Designing a minibinder for an Actinoplanes glyoxalase superfamily protein

The target was a Glyoxalase/Bleomycin resistance protein/Dioxygenase superfamily protein from Actinoplanes.

Target sequence: MSVHYEVVVSCFLEAHTPDTVLDTLFWLLGLTDERPWHLGDDTFPYQTFDPDPASRLPGGDLALFQQQKRGFGPHGDIVEWGLHVRVLVPDEGMGEIHEFLELIEPHVSGAGYGGHIREENDATQIDIFHFASGSIQPN

Starting binder: GKIYVAMQPPEDDEESKERLKKAFRFVFSNNGVDASDETLEELADLVFKDMEKFTKLFESVFKEYGVDVEVEKAEIKNGVLRMEIEVN

The predicted pose of the binder on its target:
Amino acid sequence: MSVHYEVVVSCFLEAHTPDTVLDTLFWLLGLTDERPWHLGDDTFPYQTFDPDPASRLPGGDLALFQQQKRGFGPHGDIVEWGLHVRVLVPDEGMGEIHEFLELIEPHVSGAGYGGHIREENDATQIDIFHFASGSIQPN
Amino acid sequence: GKIYVAMQPPEDDEESKERLKKAFRFVFSNNGVDASDETLEELADLVFKDMEKFTKLFESVFKEYGVDVEVEKAEIKNGVLRMEIEVN
Repeated sequence: MSVHYEVVVSCFLEAHTPDTVLDTLFWLLGLTDERPWHLGDDTFPYQTFDPDPASRLPGGDLALFQQQKRGFGPHGDIVEWGLHVRVLVPDEGMGEIHEFLELIEPHVSGAGYGGHIREENDATQIDIFHFASGSIQPN
Repeated sequence: GKIYVAMQPPEDDEESKERLKKAFRFVFSNNGVDASDETLEELADLVFKDMEKFTKLFESVFKEYGVDVEVEKAEIKNGVLRMEIEVN
């Protein structure tokens, strides 16, 4: 029986997030059936954040991607993309989760809590991750 | 602005309805709307019975809090409820 993980990603993406990143997100979230041509054959082959009707997570899988007013700047409202996903991912898919986190980290608005990863059957051990604003930060 | 949301579940049973209510509450709360449990129950029932009535009630809940929205897409496909919402 394969080990599965609850993966939560919760963050805001900057207003100027590149279209290539947004297109990849639309694919991963199941918002389009067309996989972006700029992805290589082995890069994000599945729509990993598209909710799975077979998910066993309490409350089920959820994907929310919305434009949100975050503040007010010299050019009017600052509108960013709010991203929140909760999905059950088999162990063999976790490499793609880490690749995804690397993809979005340069574009995350603000540093801080970015989500968590928890083994499905372990209610007490949660691996929390956070984003370093504008760059990938090794510990 | 746009709201894209997809949520499990598709089944007309109590477990699925409770999951839907939680997901609906999350979407509403993320937009400053505090829908009653009774309203969430009605939404969960309607999504399986009458999608047109569902979308109208969904829009009216936002309207009650002064948020004008239009549900541009609402469908259950492959066991997943998907919605695309325009916030005016």

All structures, and all judgments of whether binding rose, fell or held, were computed rather than measured.

The first step changed the binder's Lys2 to Glu, in the first strand, where its backbone hydrogen-bonded to target Gln67. The design was predicted to bind far worse and was dropped. No reliable bound structure emerged, so the contacts offered no explanation, though the charge reversal was a possible cause.

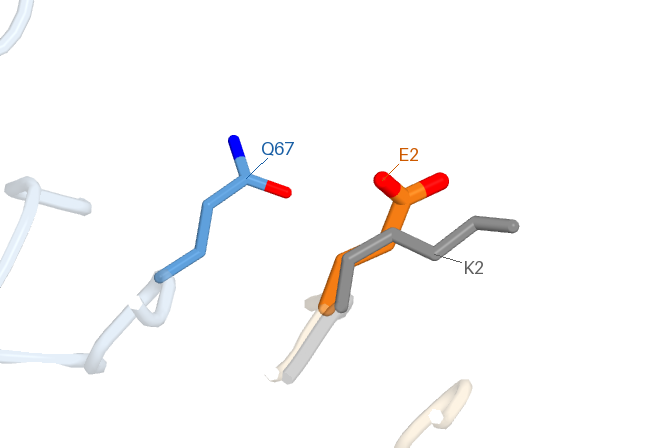
Lys2 to Glu beside target Gln67, with the old side chain in gray, the new one in orange and target residues in blue. In every panel, a dashed line is a polar contact in that particular model; some don't hold up in repeat predictions, and the text doesn't count them.

Next came Arg19 to Lys, in the binder's first helix, where the arginine rested against target Gly59. This came out far ahead in the prediction and became the current lead. Lysine touched both Gly59 and Gly60. Glycines leave the backbone exposed, and the slimmer lysine may have fitted this target loop more closely while keeping the positive charge.

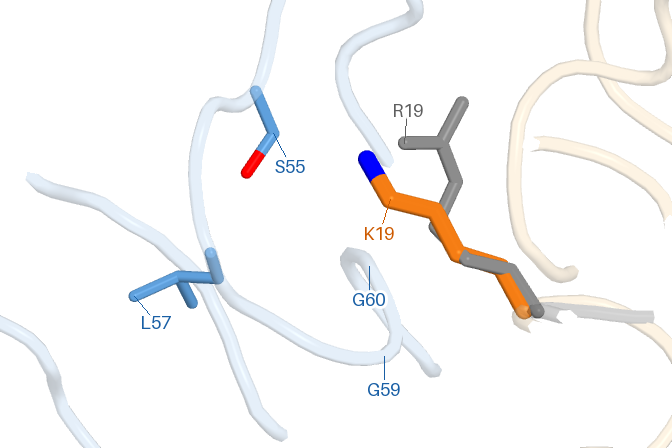
Arg19 to Lys, with target Ser55, Leu57, Gly59 and Gly60.

Further along that helix, Phe26 to Gln replaced a ring that packed against target Leu62, Leu64 and His84. The mutation was predicted to destabilize the complex severely and was discarded. The binder could not be placed with confidence. A polar amide was probably a poor substitute for an aromatic ring on this largely hydrophobic patch.

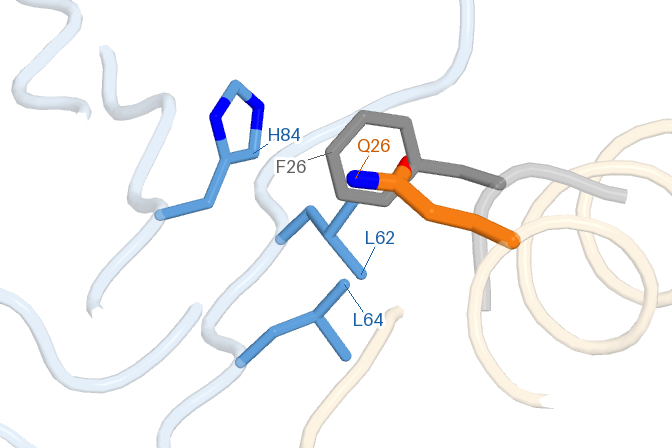
Phe26 to Gln, with target Leu62, Leu64 and His84.

The following step combined Lys22 to Ser, Lys53 to Glu and Val80 to Lys. Lys22, in the first helix, grazed target Gly59; Lys53, in the third helix, had no lasting target contact; and Val80, in the third strand, packed on target Pro51. The trio was predicted to bind better and became the current lead.

Ser22 settled against Gly59 and hydrogen-bonded to target Arg86, while Glu53 stayed clear of the interface. Lys80 packed on target Asp50 and formed a salt bridge with it, and the binder's Arg82 switched its own bridge from Asp50 to target Asp33. Better charge pairing was a plausible reason, but no single mutation could be credited.

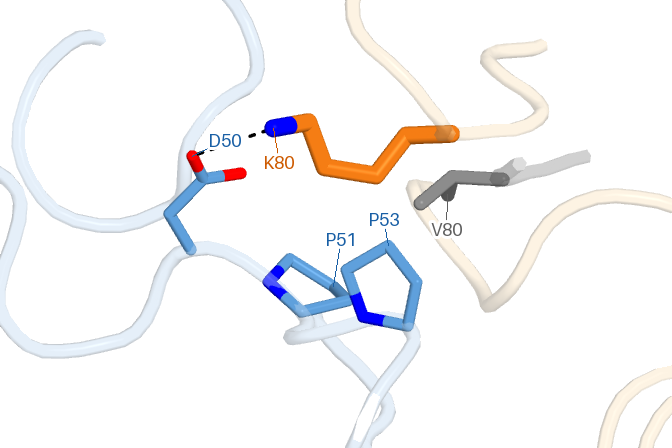
Val80 to Lys, with target Asp50, Pro51 and Pro53.

Lys80 to Glu then reversed the charge of the residue paired with target Asp50. It came out behind in the prediction, so lysine stayed. Glutamate put a negative charge close to Asp50, probably turning attraction into repulsion, and the binder's Ser22 also lost its packing on target Gly59.

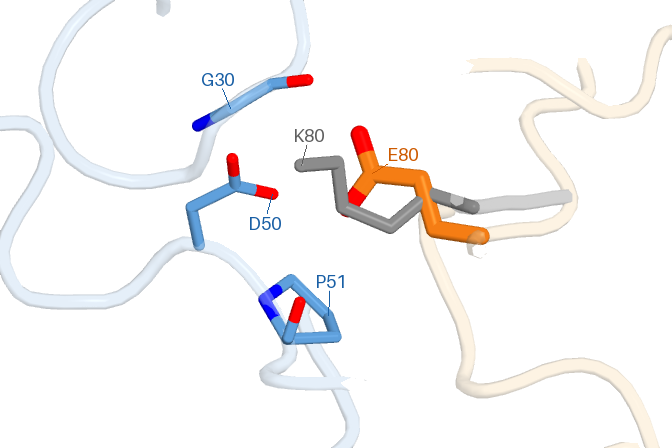
Lys80 to Glu, with target Gly30, Asp50 and Pro51.

Glu18 to Gln altered a first-helix residue that had no consistent contact with the target. Predicted binding was essentially unchanged, and the current lead stood. Glutamine made no steady contact either, which probably explained why removing the charge mattered so little.

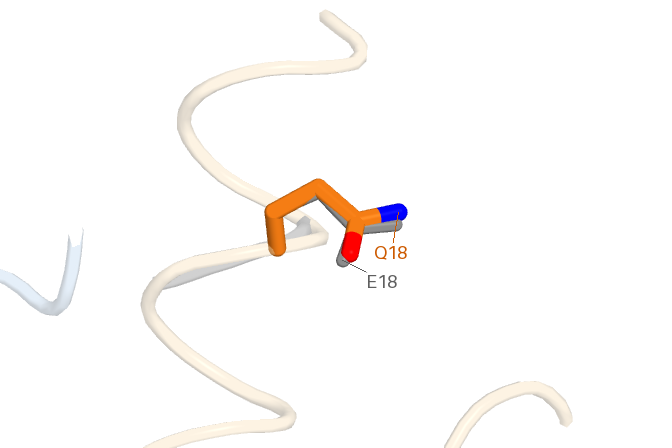
Glu18 to Gln, with no target residue near enough to be drawn.

Another step joined Lys2 to Glu, Val5 to Met and Gln8 to Pro. In the first strand, Lys2 made backbone hydrogen bonds to target Gln67 and Val5 packed on target Leu64. Gln8, in the loop beyond, hydrogen-bonded to the backbone of target Asp52, Pro53 and Asp61 and lay against Asp52, Pro53 and Gly60. The combination was expected to hurt and was not kept.

This time Glu2 retained the bonds to Gln67. Met5 only brushed target Leu31, Ala63 and Leu64, while the binder's Val27 gained contact with Leu64. Pro8 packed on target Pro51, Pro53 and Asp61 without hydrogen bonds. From this step alone, any of the mutations could have been responsible.

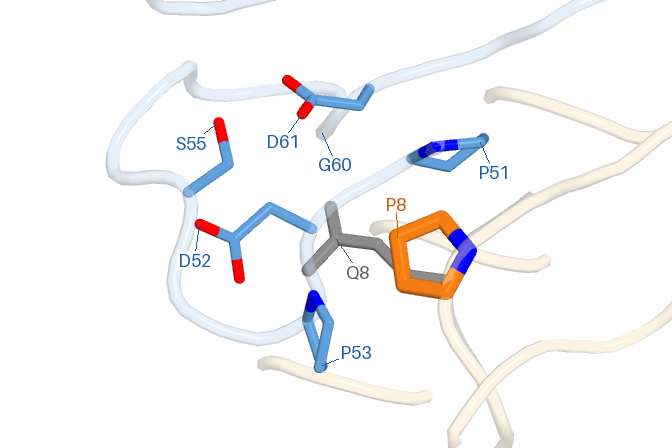
Gln8 to Pro within the combined step, with target Pro51, Asp52, Pro53, Ser55, Gly60 and Asp61.

Gln8 to Pro was then made alone, again replacing the side chain that hydrogen-bonded to the target backbone. The design came out level in the prediction, and Gln8 remained. Proline packed on target Pro51 and Pro53, the binder's Lys19 gained a hydrogen bond to the Pro53 backbone, and its Lys80 touched target Gly30. These contacts may have offset the lost bonds. The previous setback therefore more likely involved Glu2 or Met5.

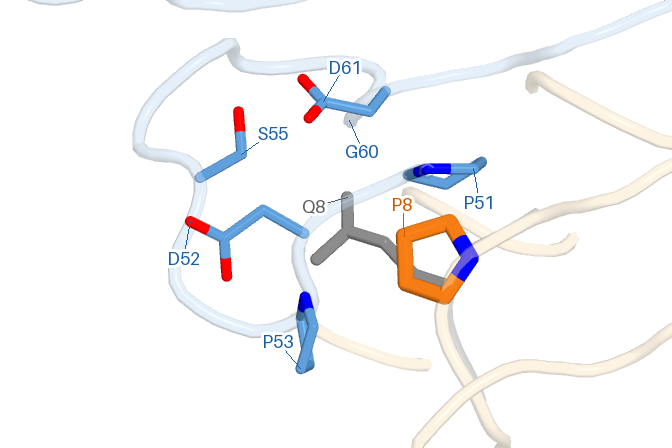
Gln8 to Pro alone, with target Pro51, Asp52, Pro53, Ser55, Gly60 and Asp61.

Lys2 to Met returned to the residue whose backbone paired with target Gln67. The design was predicted to bind about as well as the current lead, which was retained. The backbone bonds persisted, and the binder's Gln8 picked up contact with target Ser55. A positive charge seemed unnecessary here, although both designs with a negative one had fallen behind.

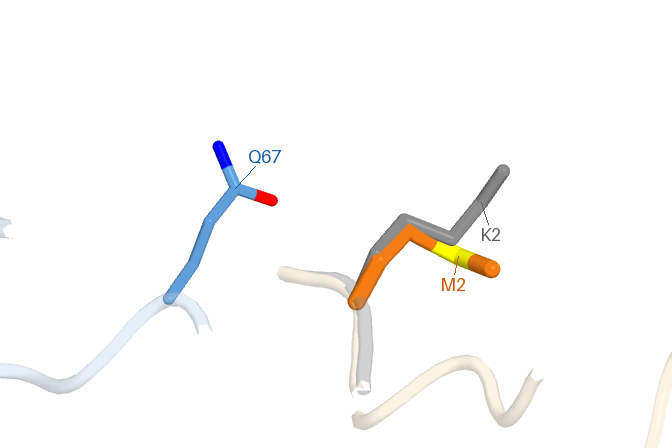
Lys2 to Met, with target Gln67.

In the binder loop before the third strand, Gly79 to Val added a side chain where there was only a glancing contact with target Pro53. This was predicted to destabilize the complex and was set aside. Valine did pack on Pro53, so the contacts did not explain the loss. The loop may have needed a backbone shape that glycine adopts easily and a branched residue resists.

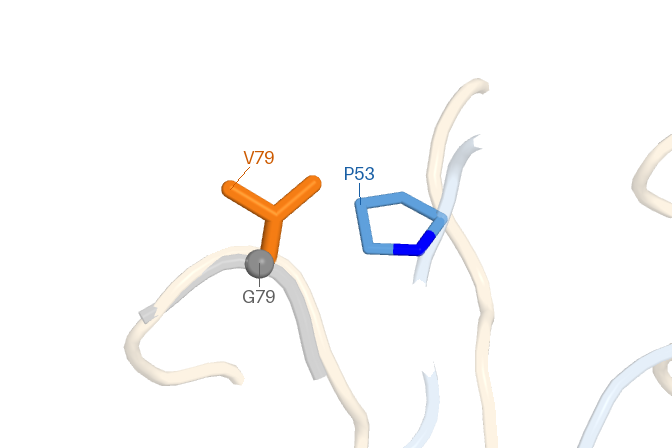
Binder Gly79 to Val, with target Pro53.

Ile3 to Lys changed a first-strand residue that packed against target Gln66. It came out far behind in the prediction and was rejected. No dependable bound arrangement was found. Isoleucine is hydrophobic and favors strands, and a flexible, charged lysine may have supported neither the packing nor the strand as well.

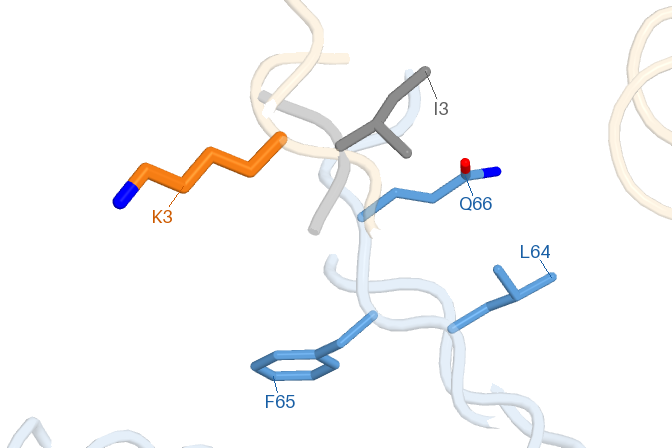
Ile3 to Lys, with target Leu64, Phe65 and Gln66.

At the binder's N-terminus, Gly1 to Leu enlarged a residue that hardly reached target Gln67. It was expected neither to help nor to hurt and was not carried forward. Leucine packed on the target's Gln67, Lys69 and Val79, but contacts at a potentially mobile chain end may have been worth little.

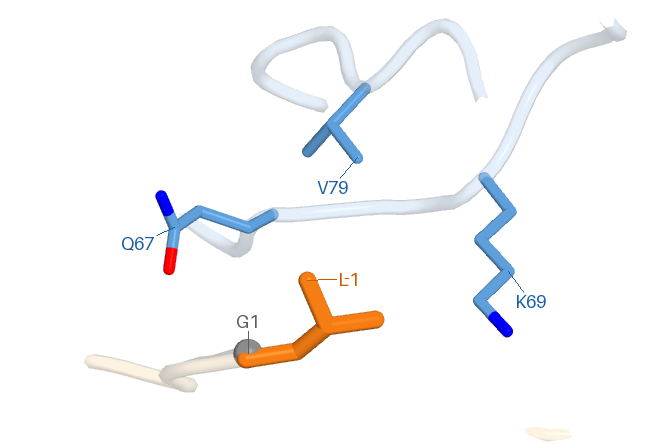
Gly1 to Leu, with target Gln67, Lys69 and Val79.

Ala6 to Met involved a first-strand residue that packed on target Pro51 and shared a backbone hydrogen bond with target Ala63. The design was predicted to bind much worse, and alanine stayed. Methionine kept those contacts and reached target Leu31. However, the binder's Arg82 lost its hydrogen bond to target Gly30 and its salt bridge with Asp33, and Ser22 came away from target Gly59. The extra bulk probably displaced neighboring parts of the interface.

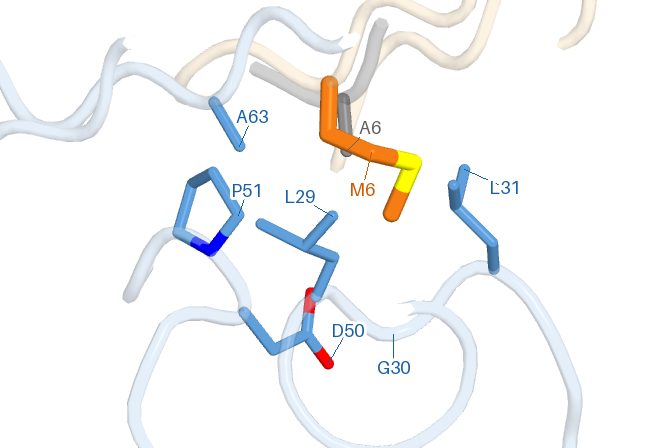
Ala6 to Met, with target Leu29, Gly30, Leu31, Asp50, Pro51 and Ala63.

Ile3 to Ser revisited the side chain lying against target Gln66. The mutation was expected to hurt badly and was discarded. Serine touched Gln66 and hydrogen-bonded to it, but the binder's Asn30 lost its own bond to Gln66 and Val5 lost its packing on target Leu64. Together with the lysine result, this suggested that hydrophobic, strand-favoring bulk mattered more here than a polar contact.

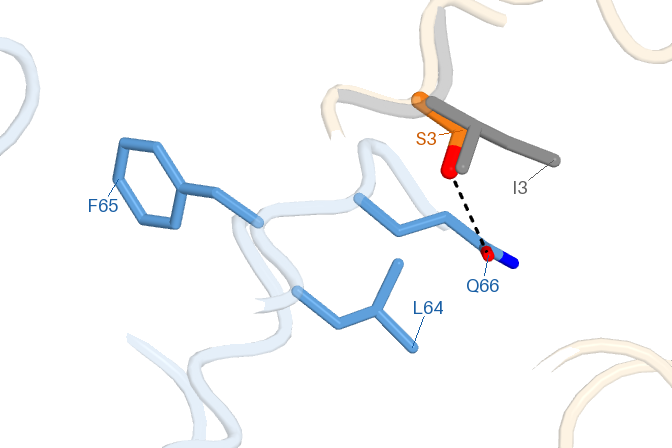
Ile3 to Ser, with target Leu64, Phe65 and Gln66.

Lys80 to His was another substitution of the salt-bridge partner of target Asp50. It was predicted to bind worse, leaving the current lead in place. Histidine hydrogen-bonded to Asp50 and packed on it and on target Pro51, but formed no salt bridge. Since histidine is mostly uncharged at neutral pH, both this result and the glutamate one pointed to a preference for positive charge.

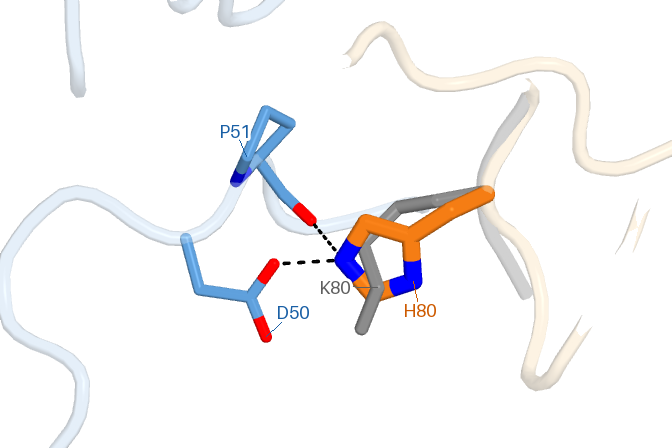
Lys80 to His, with target Asp50 and Pro51.

In the first strand, Met7 to Ile exchanged a residue that only skimmed target Pro51, Asp61 and Leu62. The design came out behind in the prediction and was dropped. Isoleucine made the same faint contacts, and the binder's Val27 gained packing on target Leu64. Nothing in these contacts accounted for the result.

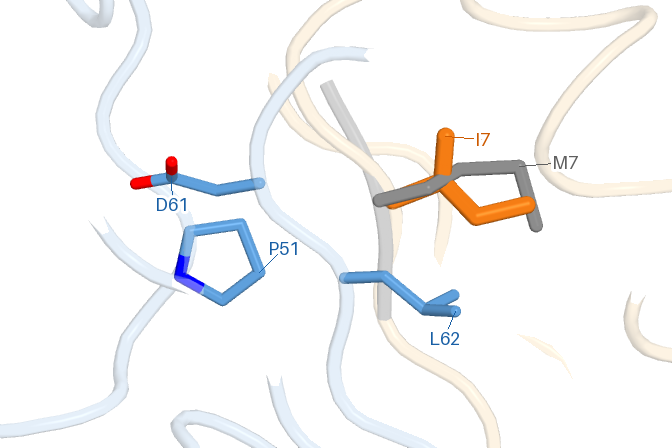
Met7 to Ile, with target Pro51, Asp61 and Leu62.

Ala6 to Ser, Lys19 to Leu and Ala23 to Lys were then made together. Ala6 packed on target Pro51 and paired with the Ala63 backbone. In the first helix, Lys19 lay against target Gly59 and Gly60 and hydrogen-bonded to the Ser55 backbone, while Ala23 just grazed target Leu62. The set was predicted to destabilize the complex greatly and was not adopted.

Ser6 kept alanine's contacts, Leu19 touched only Gly59, and Lys23 hydrogen-bonded to the backbone of target Gly59 and Asp61. Elsewhere, the binder's Met7 gained packing on target Leu62 and Lys80 on Pro53, but Gln8 lost its bond to Asp61, Ser22 left Gly59, and Lys77 lost a salt bridge with target Asp33. Disturbance around the target's glycine loop may have contributed, though no one mutation could be blamed.

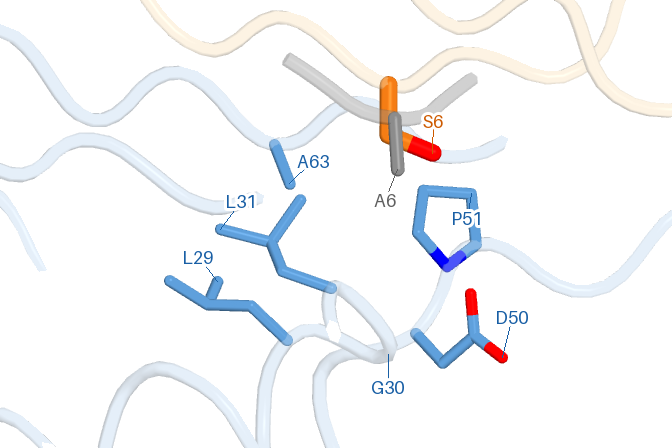
Ala6 to Ser, with target Leu29, Gly30, Leu31, Asp50, Pro51 and Ala63.

The best design overall carried Arg19 to Lys, Lys22 to Ser, Lys53 to Glu and Val80 to Lys. It was predicted to bind far better than the starting binder, with a confidently modelled interface.

Final binder: GKIYVAMQPPEDDEESKEKLKSAFRFVFSNNGVDASDETLEELADLVFKDMEEFTKLFESVFKEYGVDVEVEKAEIKNGKLRMEIEVN

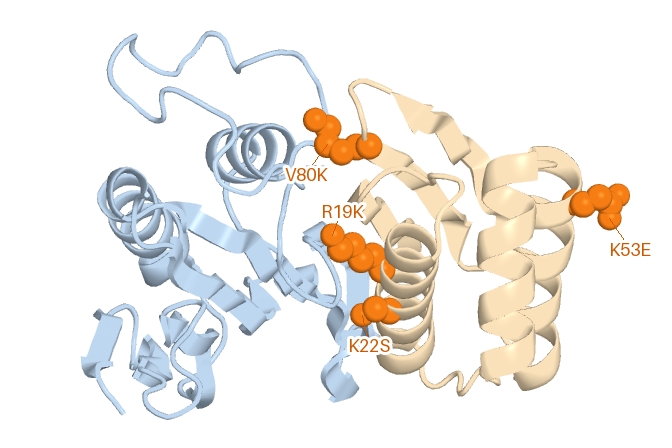
The final complex, with the target in pale blue, the binder in pale orange and the side chains that differed from the start as orange spheres.

Overall, the predictions favored a binder whose first strand paired with the target backbone at Ala63, Phe65 and Gln67. Along that binder strand, they preferred hydrophobic Ile3, small Ala6 and Met7 over the alternatives tried. Tyr4, never varied, packed on target Phe26, Leu31 and Trp81. In the binder's first helix, they favored aromatic Phe26 against target Leu62, Leu64 and His84, and lysine over arginine at position 19, beside the target's glycine loop. They also favored positive charge at binder position 80, facing target Asp50, while the binder's Lys77 and Arg82 paired with target Asp33.

The changes to avoid, by these predictions, were polar or charged replacements at binder positions 3 and 26, bulk at 6, valine in place of Gly79, and negative charge at 80 and probably at 2. Binder positions 1, 8 and 18 tolerated the substitutions tried, and extra contacts alone were no guarantee of better predicted binding.